Researcher: The target is RsfS, a ribosomal silencing factor from a Gammaproteobacteria bacterium. Its sequence is: MKTRDLLELSLSALNEVKGKDISCLEVSELTDLTDFMVIVTGNTIRQVRALADNLIVSAKRNDVKIIGVEGYSEGDWTLVDLGDLVVHIMLPEARKFYDLEKLWAIHLRADTDQDF

The starting design is a 94-residue minibinder: SNRAFGLVAFVLVWDRKILTKLEEKLKEKEEEGSEEAKKKVEKLKKKIEVVKELLKEAEEIKKKLENGEVESDEETMAYIAYLAISAQAVYNSN

This is the structural model for those sequences.
């Protein structure tokens, strides 16, 4: 499956469960570990789990290998690794505290930073 | 607040991806066989050993958090962040 198709599949799965504030970051020029980071908010631990569940089911139905899932049991920040895409499913409080969009950009741009 | 659980989940995912990538690079360089490739093989083996230790520490912290042996406090979160930063620094080094 092409990375763009994986991204579209994943965004559709997150929207089906009413994922909020979906942010998609292309990181392929910053790291070779993955191509995209998707960050989505679920308002409750139950919704975070439901977002992860539907993402995993949708990926499996399309023969996408699930590389790993972490944080599912605790539910405030669940990561789903789909290879070329890593999905961060977070409560609003966790997302605000960590500000992954900024932290990731700072850490990865040390060797490849361009002008603002 | 379960902030440390989220941060350790982050470490486990990304450090495992780093380890997998290092192992792929090692396999490719072992197949080349040149003297330059042999030097890179030794560097990759050292990086893999370091990242494996960082992952082992992250798994241990996860278990301690689950068992209530450590608190989700600033010291614990700082150490978990150190594990992620260290693995990334090892990966990026020449």
């Amino acid at each position: 499956m092409k990375t763009r198709d994986l991204l579209e599949l994943s965004l559709s799965a997150l929207n089906e469960v009413k994922g909020k504030d979906i942010s998609c970051l292309e990181v392929s020029e910053l790291t070779d570990l993955t191509d995209f980071m998707v960050i989505v908010t679920g308002n409750t631990i139950r919704q975070v789990r439901a977002l992860a569940d539907n993402l995993i089911v949708s990926a499996k139905r399309n023969d996408v290998k699930i590389i790993g899932v972490e944080g599912y049991s605790e539910g405030d920040w669940t990561l789903v690794d789909l290879g070329d895409l890593v999905v961060h499913i977070m409560l609003p409080e966790a997302r605000k505290f960590y500000d992954l969009e900024k932290l990731w950009a700072i850490h990865l741009r040390a060797d490849t930073d361009q002008d603002f | 607040s379960n902030r440390a659980f989220g941060l350790v989940a982050f470490v486990l995912v990304w450090d495992r991806k780093i380890l997998t990538k290092l192992e792929e690079k090692l396999k490719e360089k072992e197949e080349e066989g040149s003297e330059e490739a042999k030097k890179k093989v030794e560097k990759l083996k050292k990086k893999i050993e370091v990242v494996k230790e960082l992952l082992k520490e992250a798994e241990e912290i996860k278990k301690k958090l689950e068992n209530g042996e450590v608190e989700s406090d600033e010291e614990t979160m700082a150490y978990i962040a150190y594990l992620a930063i260290s693995a990334q620094a090892v990966y990026n080094s020449n």

Where does it sit?

Modeller: It lies across target strands bearing hydrophobic W77, L79 and V86 and acidic E70 and D81, flanked by a loop with D32 and L33 and a helix with F97 and Y98. The binder's first helix makes most of the contacts. All structures and outcomes here come from comparing computed interfaces, not from measurement. Each round edits the best design so far, called the reference.

Researcher: In helix 1, R3 rests against target F97 and makes a backbone hydrogen bond to Y98. Is R3K worth synthesizing for tighter binding?

Modeller: Probably not; predicted binding looks unchanged. Lysine keeps both contacts, presumably because it is also long and a backbone bond needs no particular side chain. The starting design remains the reference.

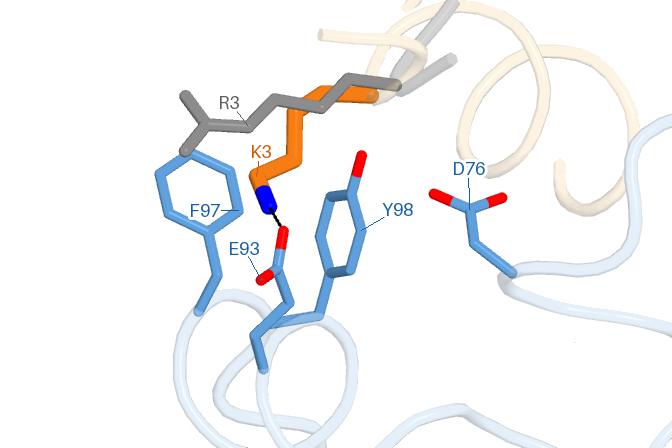
R3K near target F97 and Y98, with the old side chain gray, the new one orange and target residues blue. Each close-up shows one of several predicted models, with close polar atoms joined by dashes; the text counts only contacts that most of the models share.

Researcher: K17, in helix 1, forms a salt bridge with target D81, hydrogen bonds to the backbone of L33 and G83, and touches L33 and V86. Does K17A bind more tightly than the reference?

Modeller: No, it is predicted to bind far less tightly, and cannot be placed reliably on the target. Alanine likely lacks both the reach and the charge for those bonds.

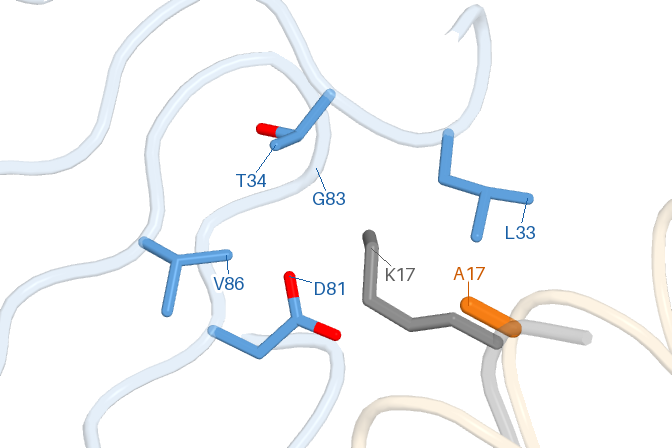
K17A with target L33, D81, G83 and V86.

Researcher: Would you expect K17H, replacing that same partner of target D81, to loosen the hold?

Modeller: Yes, the modelled hold loosens greatly, leaving no dependable arrangement. Histidine can hydrogen bond, but is probably too short and too seldom charged to replace lysine.

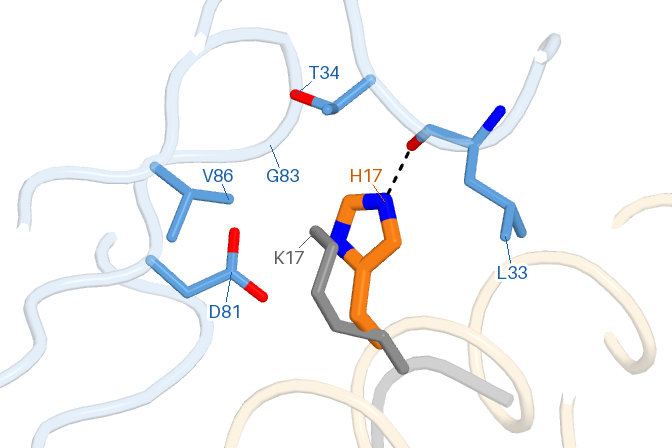
K17H beside target L33, D81 and G83.

Researcher: W14, in helix 1, nestles against target L33, T34, M37 and V86. Is W14I worth making?

Modeller: No, it is predicted to bind far worse. Its placement is uncertain, but isoleucine, though hydrophobic, probably cannot cover the patch that tryptophan's broad rings span.

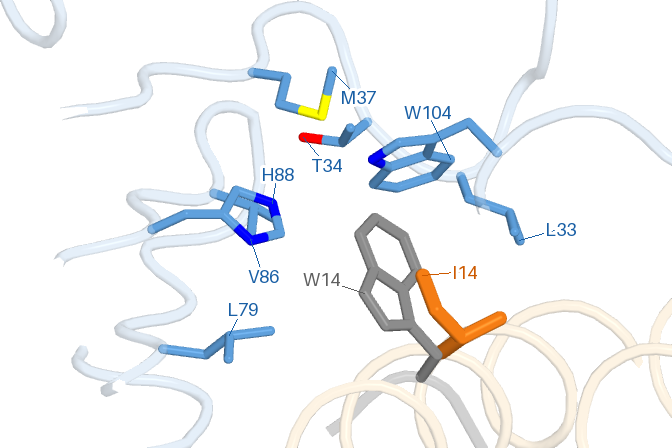
W14I among target L33, T34, M37 and V86.

Researcher: In helix 1, L7 grazes target W77 and Y98, while K25 forms a salt bridge with target D32. Does L7V+K25L bind more tightly?

Modeller: No, less tightly in the prediction, with no trustworthy placement. Losing the salt bridge may matter, but its effect cannot be separated from shortening L7.

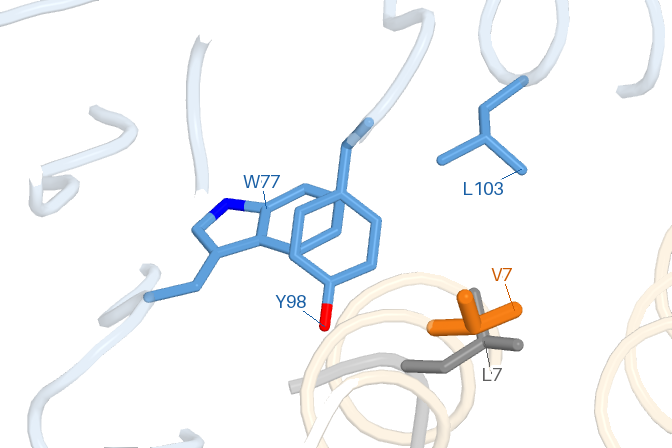
L7V near target W77, Y98 and L103.

Researcher: Would K17T, changing the lysine that bonds to target D81, L33 and G83, loosen the hold?

Modeller: Yes, the computed hold is much looser. The new contacts are unresolved, though threonine's neutral hydroxyl likely sits too near the helix to reach those partners.

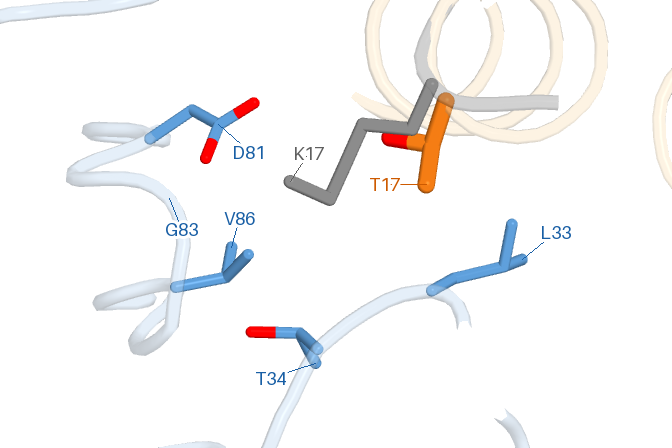
K17T laid onto the reference's pose, with target L33, D81 and G83.

Researcher: L7F+R16M alters the light touch on target W77 and Y98, plus a helix 1 salt bridge to target E70. Is it worth synthesizing?

Modeller: No, expected binding is far worse, and no reliable complex emerges. Methionine cannot pair with an acid and phenylalanine may crowd its neighbours; either or both could be responsible.

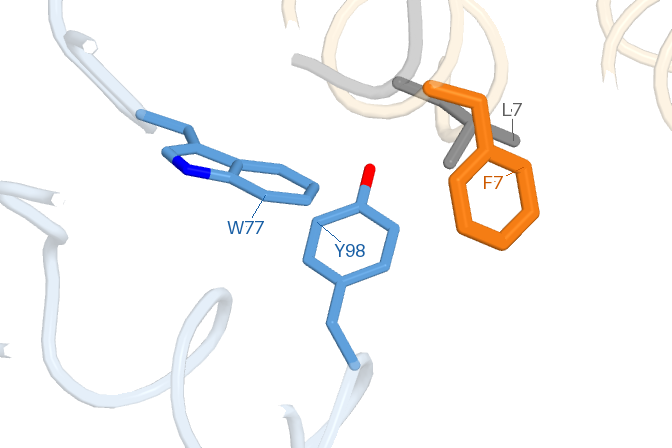
L7F beside target W77 and Y98.

Researcher: K17 touches hydrophobic target L33 and V86 as well as charged D81. Does K17I bind more tightly than the reference?

Modeller: No, far less tightly, by prediction, and its position is unclear. Since small, polar and hydrophobic replacements all fare badly, the site seems to need lysine's positive tip on a long stalk.

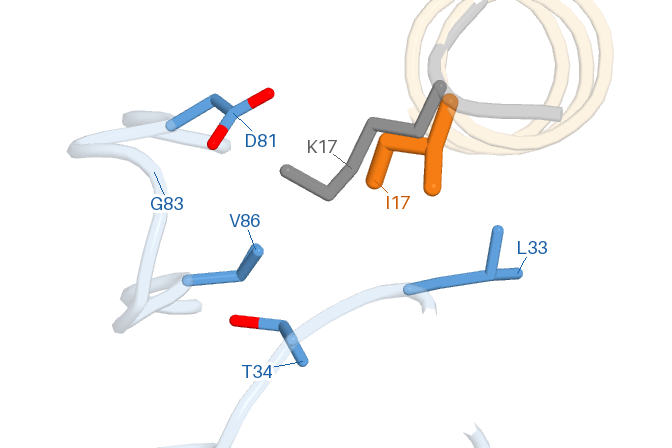
K17I overlaid on the reference's pose, with target L33, D81 and V86.

Researcher: Would W14H, putting a different ring against target L33, T34, M37 and V86, loosen the hold?

Modeller: Yes, the predicted hold loosens sharply. There is no dependable structure to inspect, but histidine is probably too small and polar for this patch, despite being aromatic.

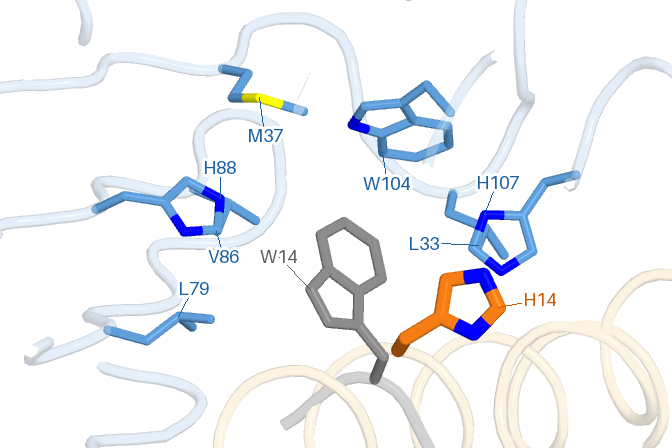
W14H with target L33, M37 and V86.

Researcher: V13 touches target E70, L79 and D81, next to where W14 meets target L33 and V86. Is V13I+W14G worth making?

Modeller: No, it is modelled to bind far worse, without a settled position. Given the other W14 edits, removing the rings is the likely cause, although V13I is untested alone. The reference is still the starting design.

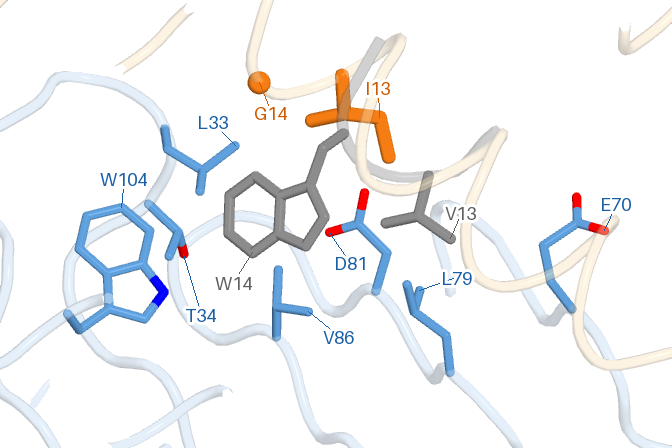
V13I+W14G near target L33, E70, L79 and V86.

Researcher: E66, in helix 2, has no lasting contact with the target. Does E66R bind more tightly?

Modeller: Yes, it is predicted to bind more tightly. R66 forms a salt bridge with target E74, so reversing the charge apparently turns an idle position into a partner for this acidic loop. E66R joins the reference.

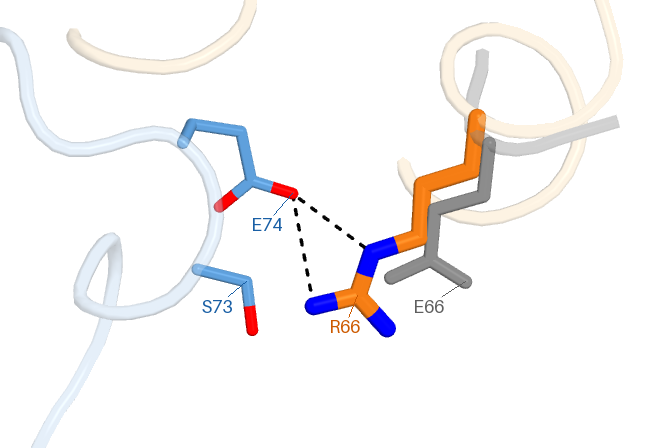
E66R beside target S73 and E74.

Researcher: F10, in helix 1, lies against target W77 and H88. Would you expect F10Y to loosen the hold?

Modeller: No, it tightens the modelled hold. Tyrosine keeps those contacts, adds target L79, L100 and H107, and hydrogen bonds to H107. Its hydroxyl likely supplies a polar link while the ring preserves the fit. Binder E59 also no longer sits close to the like-charged target E70, which may help. F10Y is carried forward.

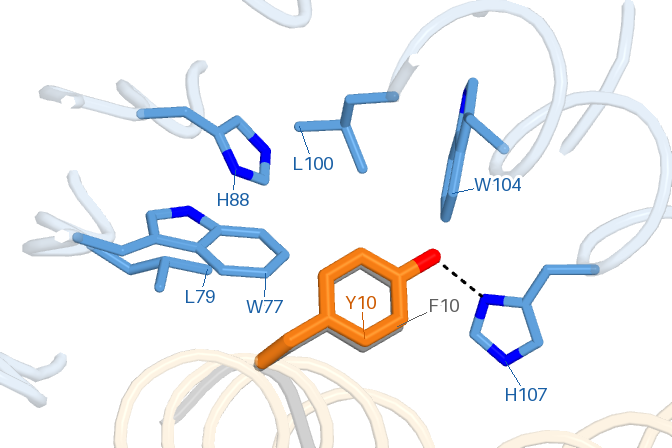
F10Y among target W77, L79, H88, L100 and H107.

Researcher: Y91, in helix 3, touches target D32 and L33 and hydrogen bonds to D32. Is Y91F worth synthesizing?

Modeller: No, predicted binding is worse. Phenylalanine still touches both residues but loses the hydrogen bond, suggesting that the hydroxyl is what suits tyrosine to this acidic neighbour. Y91 stays.

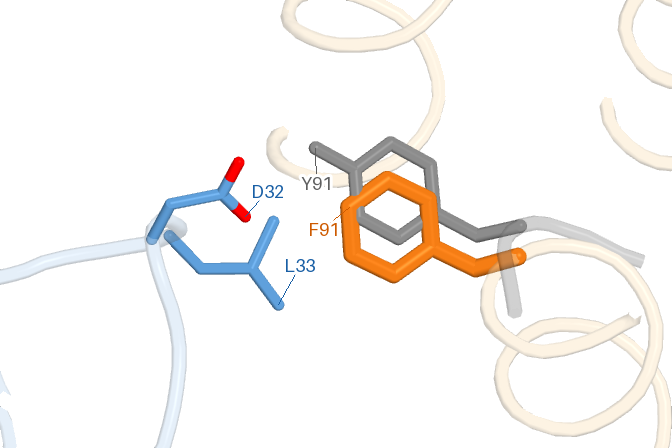
Y91F with target D32 and L33.

Researcher: In the current reference, V13 sits against target E70 and L79. Does V13A bind more tightly?

Modeller: No, computed binding is much weaker, and the binder's placement becomes doubtful. Trimming valine's branches probably leaves a gap over target L79, in the middle of the interface.

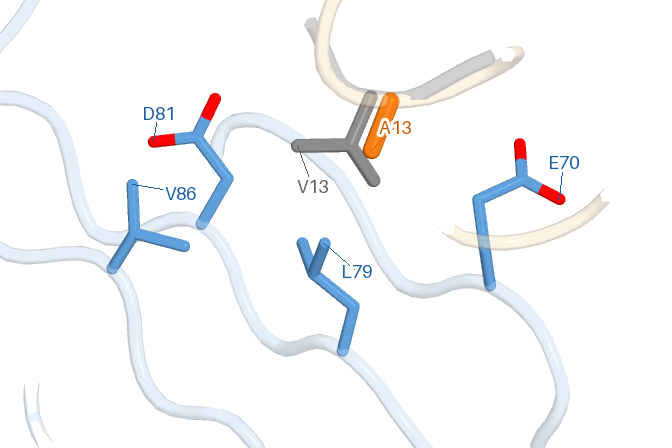
V13A near target E70, L79, D81 and V86.

Researcher: A9 and L12, in helix 1, both lean on target E70. Would A9P+L12Y loosen the hold?

Modeller: Yes, it is expected to loosen greatly, and the contacts cannot be read reliably. Proline may distort the main binding helix by breaking its backbone hydrogen bonding, though the bulkier tyrosine could also contribute.

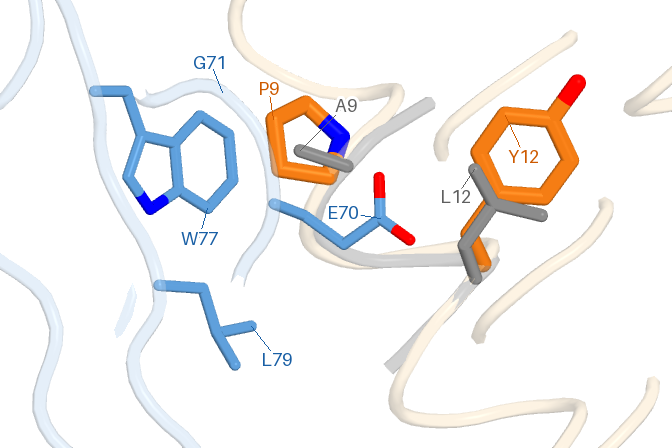
A9P+L12Y beside target E70, G71 and W77.

Researcher: A89, in helix 3, meets target A110 and D111. Is A89L worth making for tighter binding?

Modeller: No, it is predicted to bind worse. Leucine keeps no consistent target contact despite its size, perhaps because this loop can only lie close against a small side chain.

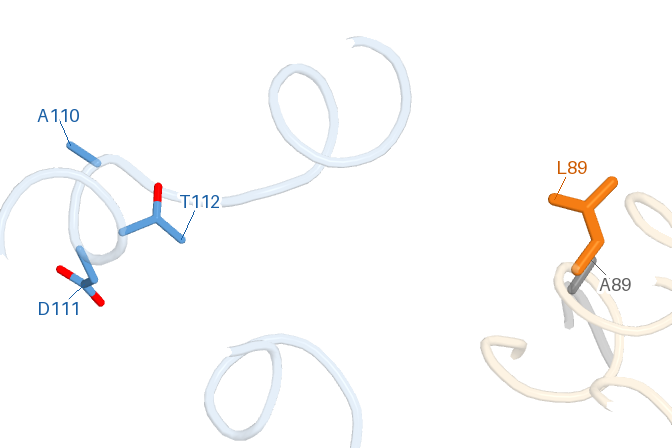
A89L with target A110, D111 and T112.

Researcher: R66 pairs with target E74, and N92, in helix 3, hydrogen bonds to the backbone of target L108 and A110. Does R66S+N92G bind more tightly than the reference?

Modeller: No, less tightly, as modelled. Neither new residue holds a target contact, and binder Y10 loses touch with target L79. Both lost polar links plausibly contribute, in unknown shares. The reference still carries just E66R+F10Y.

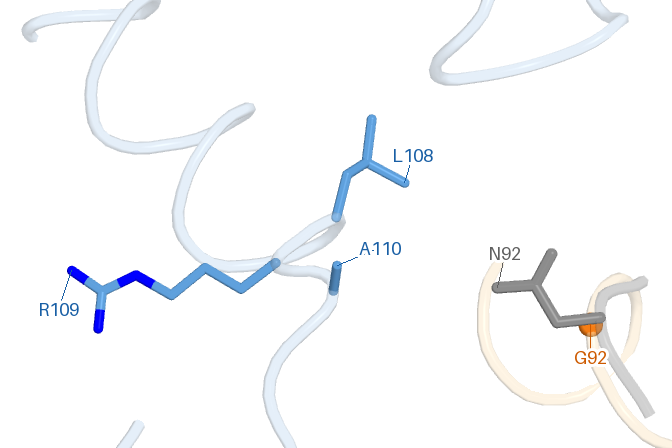
N92G near target L108, R109 and A110.

Researcher: K62, in helix 2, forms a salt bridge with target E70, while Q88, in helix 3, touches target H107, L108 and A110. Would K62Q+Q88M loosen the hold?

Modeller: No, the predicted hold tightens. Binder M88 keeps the old contacts and adds target L33, while binder Q62 only brushes E70. Methionine may suit the nearby leucines better, and the bridge may be dispensable because binder R16 also pairs with E70. Neither edit is tested alone, and both enter the reference.

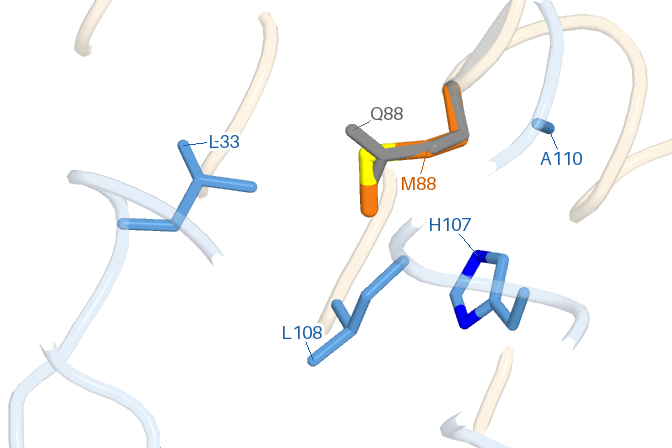
Q88M among target L33, H107, L108 and A110.

Researcher: Y10 now touches target W77, L79, H88, L103 and H107, with a hydrogen bond to H107. Is Y10N worth synthesizing?

Modeller: No, expected binding is worse. Asparagine retains only target W77 and L79. Binder W14 and A84 also lose links to target H107, and binder M88 loses target A110, although binder K21 gains contact with target D32. Tyrosine probably helps position H107 for the surrounding residues, so it stays.

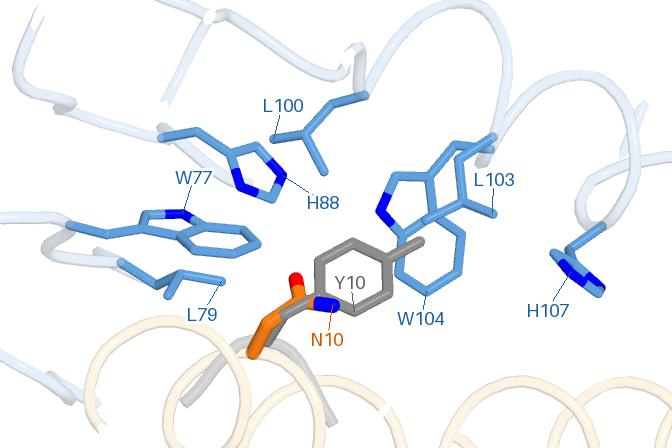
Y10N with target W77, L79, H88, L103 and H107.

Researcher: Which design is best overall?

Modeller: The one carrying F10Y+K62Q+E66R+Q88M, which is predicted to bind far better than the start and has a confidently modelled interface: SNRAFGLVAYVLVWDRKILTKLEEKLKEKEEEGSEEAKKKVEKLKKKIEVVKELLKEAEEIQKKLRNGEVESDEETMAYIAYLAISAMAVYNSN

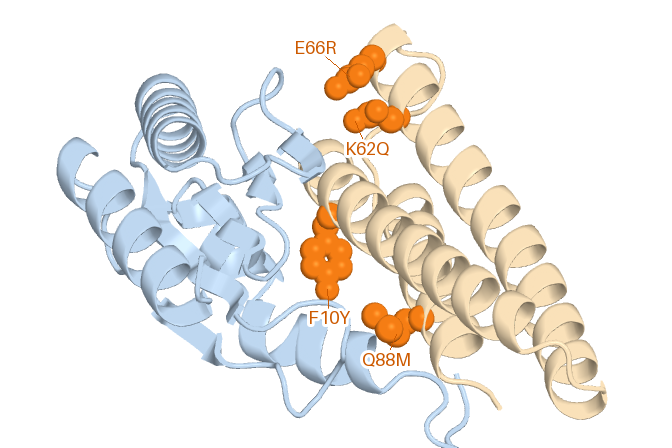
The whole final complex, with the target pale blue, the binder pale orange and side chains that differ from the start as orange spheres.

Researcher: What does this target want from a binder?

Modeller: The predictions favor an interface centred on helix 1. That means tyrosine at binder position 10 to span target W77, H88 and H107, valine's bulk at 13 over target L79, a broad tryptophan at 14 against target L33, M37 and V86, and a long, positive lysine at 17 for target D81 and the nearby backbone.

Around that core, they favor arginine at 66 facing target E74, a small residue at 89, and tyrosine's hydroxyl at 91 for target D32. Methionine at 88 with glutamine at 62 is also favored, as is keeping binder R16, K25 and N92, though that evidence comes only from paired edits.

They argue against shrinking binder positions 10, 13 or 14, replacing K17, adding bulk at 89 or removing the hydroxyl at 91, and probably against proline within helix 1.